Sequence variants of a minibinder against a UspA domain-containing protein

The target was a UspA domain-containing protein from Nocardiaceae. The site comprised a helix, strands and neighbouring loops, and the binder was a 93-residue miniprotein. All structures and changes in binding were computed, and none was confirmed by measurement.

Target sequence: MDCEPAHRLGGTMTIAVVHKDSPEGRAAIVAAARESVGRSEELLVLHVLDDVNIGDTADTGDTEDDRAALRGEIQSALDAGGFSETKWDLRTTEHDGDPVTALVNLVHGAGVDLLIVGTRRMSPIGKFLLERPLQRLLLEVEAPILVVKEPLPAE

Starting binder: GYTLEELREFFEESKDRLEEMAFEGASDEEIRAFGESAIEKFREMKKENPDDKEFLRLANRMIQIVGYIIYQPEHVQYVDRDDEDGSLPLPNN

This is the structural model for those sequences.
């Protein structure tokens, strides 16, 4: 029904979230869905494939079974967070032993306006540190980043 | 001015010191004071490199990381287009 002009003023951002199968990753997906309401047509979900096999041929990475499993995990997180109707798209990338660089390249290639990333709550001794992959991401990604902590325990 | 290598070295030294202080049981106040002094040094370095966009971007992100470490905010958003110290996480803000 609506026209699709090449430019859409005042309303459309590219919002992306990094997928992780973890409490902080699920919190990030829900936070990203919340941020996307009225701002994005689709939430972009990013995932770095684990394709390193020492002593064998390099996997081409992106199989249909792997993508189906990832989509199931993402939709389950959205459903649990109350965002079952969110439209989203999955993009994956391979890496050569440096998954952070692969993610940075994926983010920059997608033209992301806001990146959302989950992080664990650290123990008292470790609470003064960000996880090293997140530190690299914060230094290397040029888009604004919203960092989402894993949920507090119910009590 | 400062080089990117000098910037990175200062950042790693600052993080190493913060880790050591936390391990030795330094108070939150002591840790914040050290982190704030490091942030002030980053600001000085930025003033010595006013036209180097990559240097300024990295320094701003390093300030934000140190701020996250010493203030432990609930939510943090890092924004490249805010050239005034970035979006530093503040206590209770």
């Amino acid at each position: 029904m609506d026209c699709e002009p090449a430019h859409r003023l005042g309303g459309t951002m590219t919002i992306a979230v990094v997928h992780k199968d973890s409490p902080e990753g699920r919190a990030a997906i829900v936070a990203a869905a919340r941020e996307s309401v009225g701002r994005s047509e689709e939430l972009l979900v990013l995932h770095v494939l684990d394709d390193v096999n020492i002593g064998d041929t390099a996997d081409t990475g992106d199989t249909e079974d792997d993508r189906a499993a990832l989509r199931g995990e993402i939709q389950s997180a959205l459903d649990a967070g109350g965002f079952s109707e969110t439209k989203w798209d999955l993009r994956t990338t391979e890496h050569d032993g440096d998954p952070v660089t692969a993610l940075v390249n994926l983010v920059h290639g997608a033209g992301v306006d806001l990146l959302i990333v989950g992080t664990r709550r650290m123990s008292p001794i470790g609470k003064f540190l960000l996880e090293r992959p997140l530190q690299r991401l914060l230094l290397e990604v040029e888009a604004p980043i919203l960092v989402v902590k894993e949920p507090l325990p119910a009590e | 001015g400062y080089t990117l290598e000098e910037l990175r070295e200062f950042f790693e030294e600052s993080k190493d010191r913060l880790e050591e202080m936390a391990f030795e049981g330094a108070s939150d106040e002591e840790i914040r004071a050290f982190g704030e002094s490091a942030i002030e040094k980053f600001r000085e370095m930025k003033k010595e490199n006013p036209d180097d966009k990559e240097f300024l971007r990295l320094a701003n992100r390093m300030i934000q990381i140190v701020g996250y470490i010493i203030y432990q905010p609930e939510h943090v958003q890092y924004v490249d287009r805010d050239d005034e110290d970035g979006s530093l996480p503040l206590p209770n803000n």

Below, residues numbered up to 93 belong to the binder, and higher numbers to the target.

The first design combined F to E at position 23 with V to F at position 79, and was predicted to bind far better than the start. Neither residue at 23 made steady contact. On the binder's strand, V79 had rested on target P144, whereas F79 lay against L138 and V147 and formed a backbone hydrogen bond with I145. The pose shifted, and Q77 replaced V76 in pairing with V147. The aromatic ring plausibly suited this hydrophobic patch, although the mutations were not separated. Both were carried forward in the current lead.

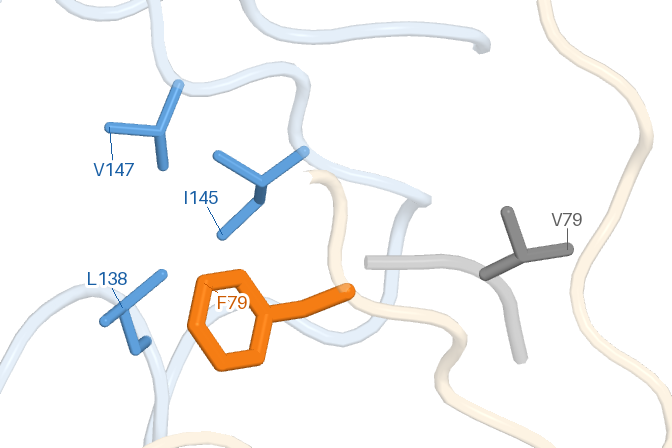
V to F at position 79 near target L138, I145 and V147, with the old binder laid onto the new pose (old side chain gray, new orange, target blue). In every panel, a dashed line is a polar contact in that particular model; only those that persist from model to model count as bonds in the text.

With F to Y at position 11 and V to P at position 76, predicted engagement was enhanced. Y11, in the first helix, still touched target L139, and P76 kept the loop's contacts with L146 and V148. These unchanged contacts did not explain the gain, though proline may have stiffened the approach to the strand. This design became the current lead.

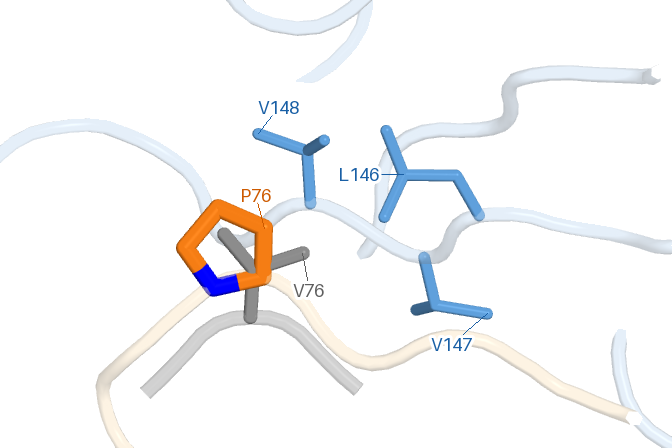
V to P at position 76, with target L146, V147 and V148.

Against the current lead, F to T at position 79 was modelled as far weaker. Threonine kept the backbone pairing with target I145 and added a hydrogen bond there, but lost L138 and V147. A polar bond apparently could not replace the ring's hydrophobic coverage.

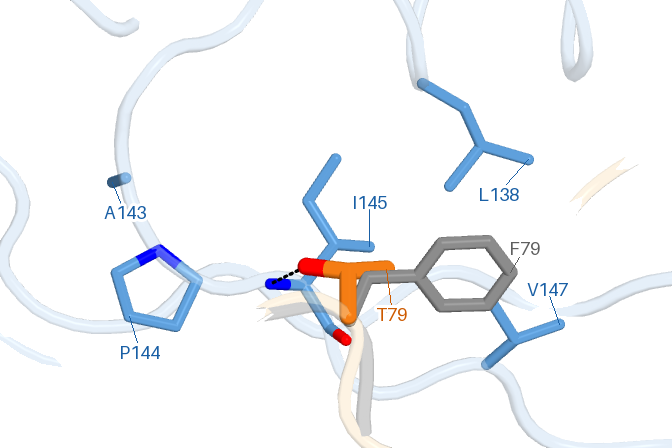
F to T at position 79, with target L138, I145 and V147.

For Q to E at position 77, the predicted outcome was a large loss of affinity. The strand's backbone hydrogen bond to target V147 disappeared and the pose moved. Because the side chains are similar in shape, negative charge was the likely cause, although no repelling partner was evident.

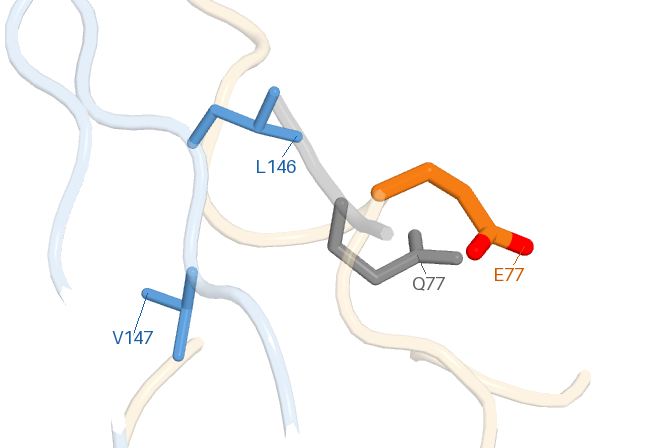
Q to E at position 77, with target L146 and V147.

Combining I to M at position 65 with P to I at position 76 greatly weakened predicted affinity. In the third helix, M65 retained target L138 and L139 and also reached L130 and Q135. However, I76 lost V148, and binder Y11 came away from L139. Either crowding by methionine or a looser loop could have been responsible.

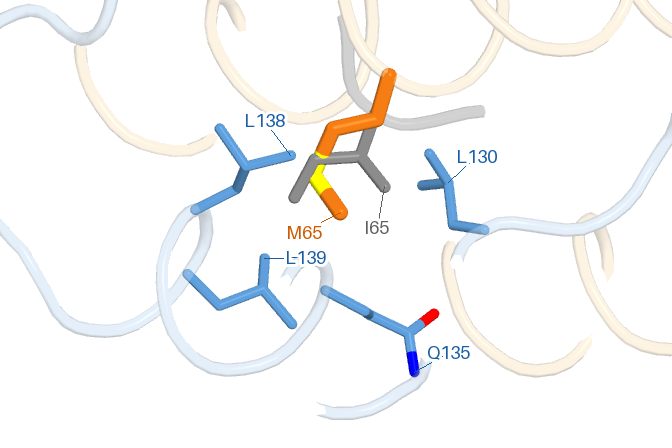
I to M at position 65, with target L130, Q135, L138 and L139.

The next design paired I to R at position 69 with P to V at position 73, and predicted binding fell sharply. I69 had contacted target L130, and the P73 backbone had hydrogen-bonded to K149. The variant could not be placed reliably, so its contacts were unknown. A charge beside leucine or the loss of proline's rigidity may have been costly.

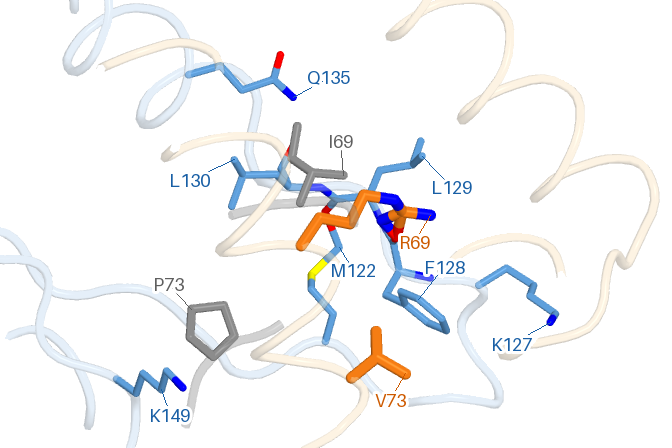
I to R at position 69 and P to V at position 73, with target residues including L130 and K149.

When the binder took on L to Y at position 18 and R to F at position 61, modelled engagement was severely impaired. Y18 gained contact with target F128, and the pose shifted. F61 still touched L138 and L139 but lacked arginine's hydrogen bonds to the backbone of L138, V141 and A143. Arginine suits the exposed carbonyls at a helix end, so its loss was a plausible, though not isolated, cause.

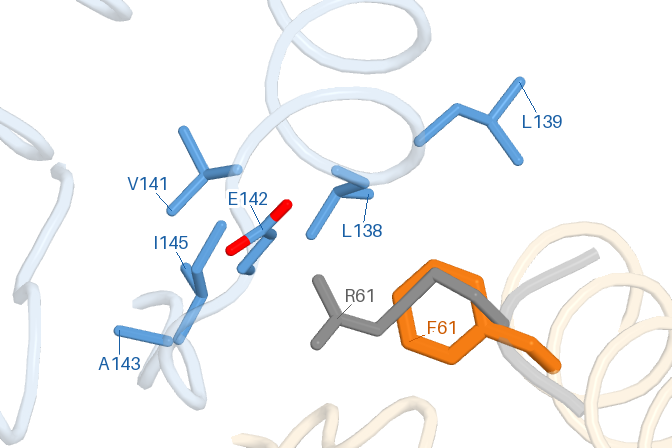
R to F at position 61, with target L138, L139, V141 and A143.

A to V at position 22 was predicted to be about equivalent to the current lead. In the first helix, alanine had only grazed target G126 and K127, whereas valine reached F128. Lost packing by binder R61 and Y68 may have offset this, and the mutation was not kept.

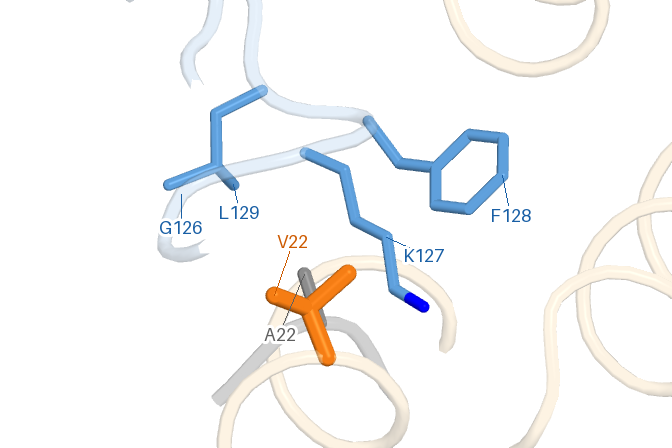
A to V at position 22, with target G126, K127, F128 and L129.

For D to E at position 28 with Q to G at position 72, the computed outcome was a loss of affinity. D28, in the second helix, had lacked steady contact, while E28 formed a salt bridge with target K127 and touched F128. G72 bonded to K149 through its backbone but gave up M122. That loss, or a more flexible loop, may have outweighed the new contacts.

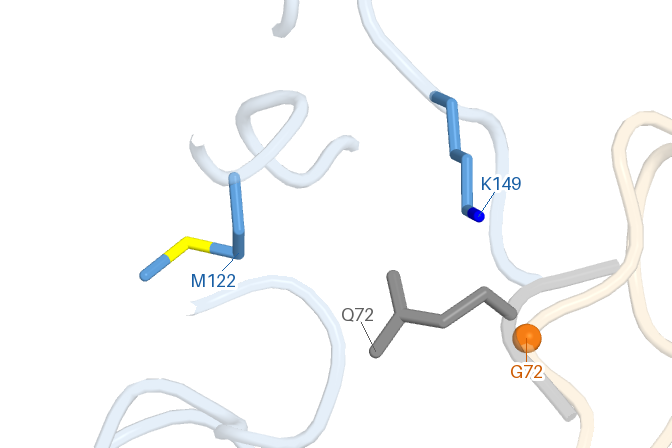
Q to G at position 72, with target M122 and K149.

Q to M at position 77 left predicted affinity essentially as it was, and was not retained. Unlike glutamate, methionine preserved the backbone bond to target V147, suggesting that strand pairing mattered more than the glutamine amide.

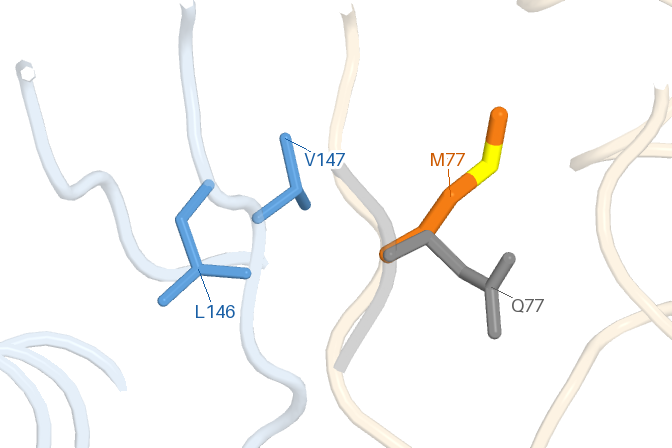
Q to M at position 77, with target L146 and V147.

K to V at position 15 was examined next and was predicted to enhance binding. This first-helix lysine had lain against target Q135 and, in the starting design, near the like-charged R132. Valine only brushed them, while binder E12 gained a salt bridge to R132 and Y11 a hydrogen bond to Q135. Removing a long, positive side chain probably let these neighbours engage. This design became the current lead.

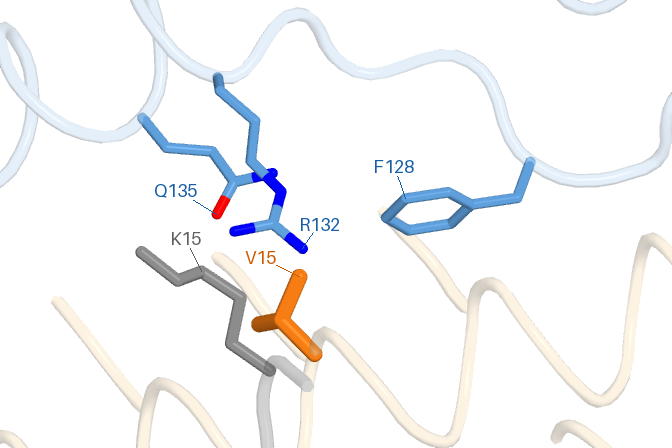
K to V at position 15, with target F128, R132 and Q135.

With D to W at position 16, engagement was expected to be preserved. Aspartate's salt bridge to target R132 gave way to a glancing contact, perhaps tolerated because binder E12 and E19 also paired with R132. The current lead was unchanged.

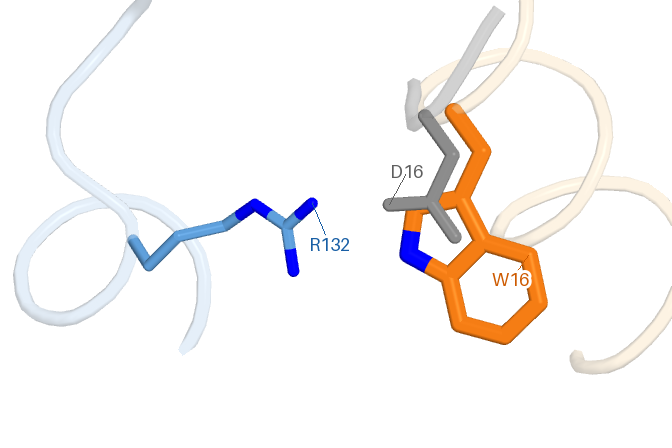
D to W at position 16, with target R132.

Relative to the current lead, D to K at position 28 with Q to K at position 77 was modelled as roughly equivalent. K28 lost the salt bridge that D28 by then made with target K127, suggesting it was dispensable. K77 maintained backbone pairing with V147, as methionine had. Neither mutation was kept.

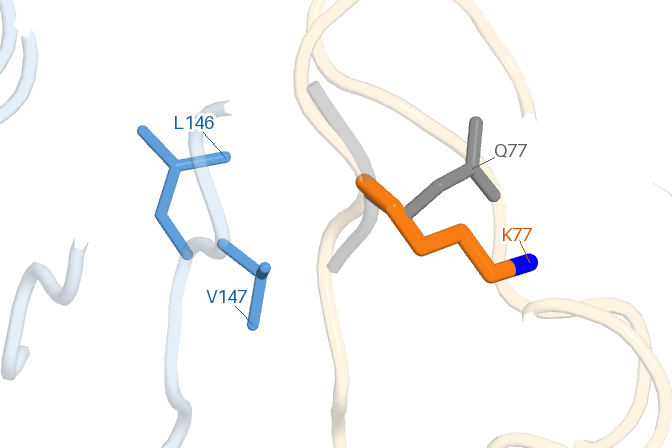
Q to K at position 77, with target L146 and V147.

For I to W at position 69 with F to V at position 79, the prediction was a loss of affinity. W69 exchanged target L130 for F128 and L129. V79 kept L138 and the backbone bond to I145 but no longer reached V147. This echoed the threonine result, although tryptophan could also have contributed.

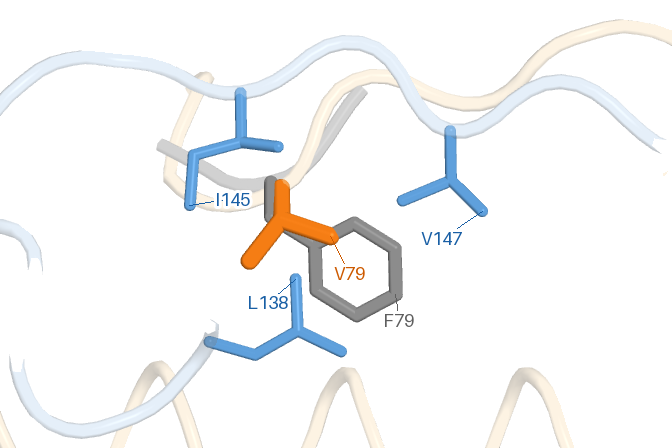
F to V at position 79, with target L138, I145 and V147.

I to V at position 65 with Q to E at position 72 left computed affinity about the same, and neither was adopted. V65 held target L138 but lost L139, while E72 held M122 but lost the hydrogen bond to K149. The remaining packing apparently sufficed.

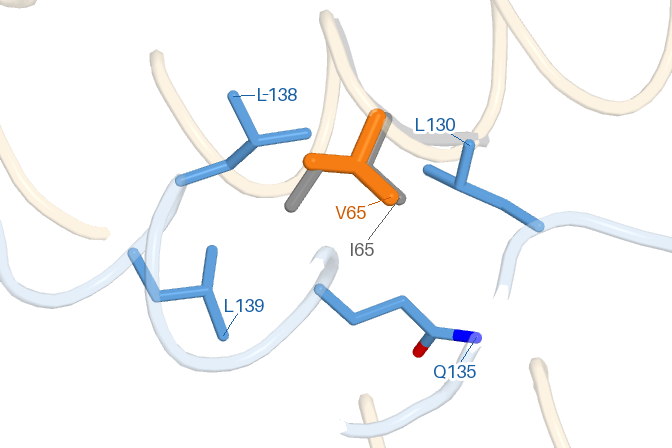
I to V at position 65, with target L130, Q135, L138 and L139.

A design with Y to T at position 11 and A to L at position 26 was predicted to bind far more weakly. Y11 had engaged target Q135 and L139, and the loop backbone at A26 had hydrogen-bonded to K127. Neither replacement made steady contact, and the bridge from binder E12 to R132 disappeared. Threonine was probably too short, though leucine may also have disturbed the loop.

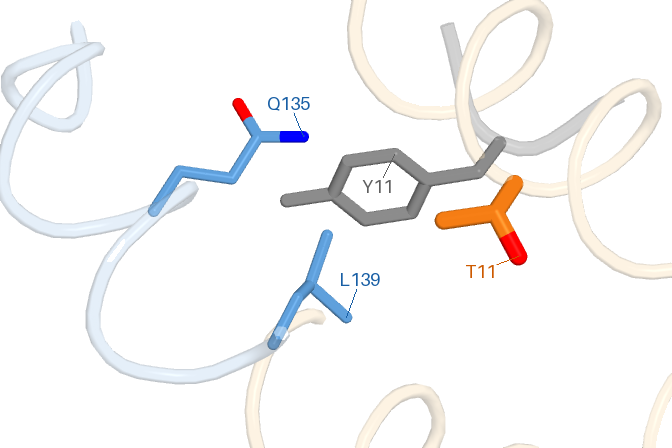
Y to T at position 11, with target Q135 and L139.

The best design overall carried F to Y at position 11, K to V at position 15, F to E at position 23, V to P at position 76 and V to F at position 79. Its interface was modelled with confidence, and it was predicted to bind far better than the start.

Final binder: GYTLEELREFYEESVDRLEEMAEEGASDEEIRAFGESAIEKFREMKKENPDDKEFLRLANRMIQIVGYIIYQPEHPQYFDRDDEDGSLPLPNN

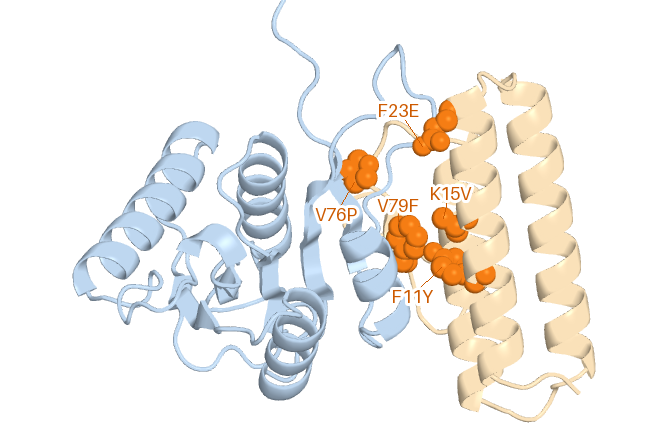
The final complex, with the target pale blue, the binder pale orange and side chains that differ from the start as orange spheres.

Overall, the predictions favored a binder strand paired with target I145 and V147, with a large hydrophobic residue such as phenylalanine at 79 and glutamine, methionine or lysine at 77. In the third helix, they favored arginine at 61 to bond to the target backbone, and branched aliphatic residues at 65 and 69 against L138 and L130. The preferred first helix had an aromatic residue at 11, a small uncharged one at 15 and acidic residues facing R132. The preferred loop kept prolines at 73 and 76 and a side chain at 72 that reached M122.

The clearest features to avoid were a small polar residue at 79, glutamate at 77 and lysine at 15, since the preferences at 11, 61, 65, 69 and in the loop rested on paired mutations. No design that added contact with target F128 improved predicted binding.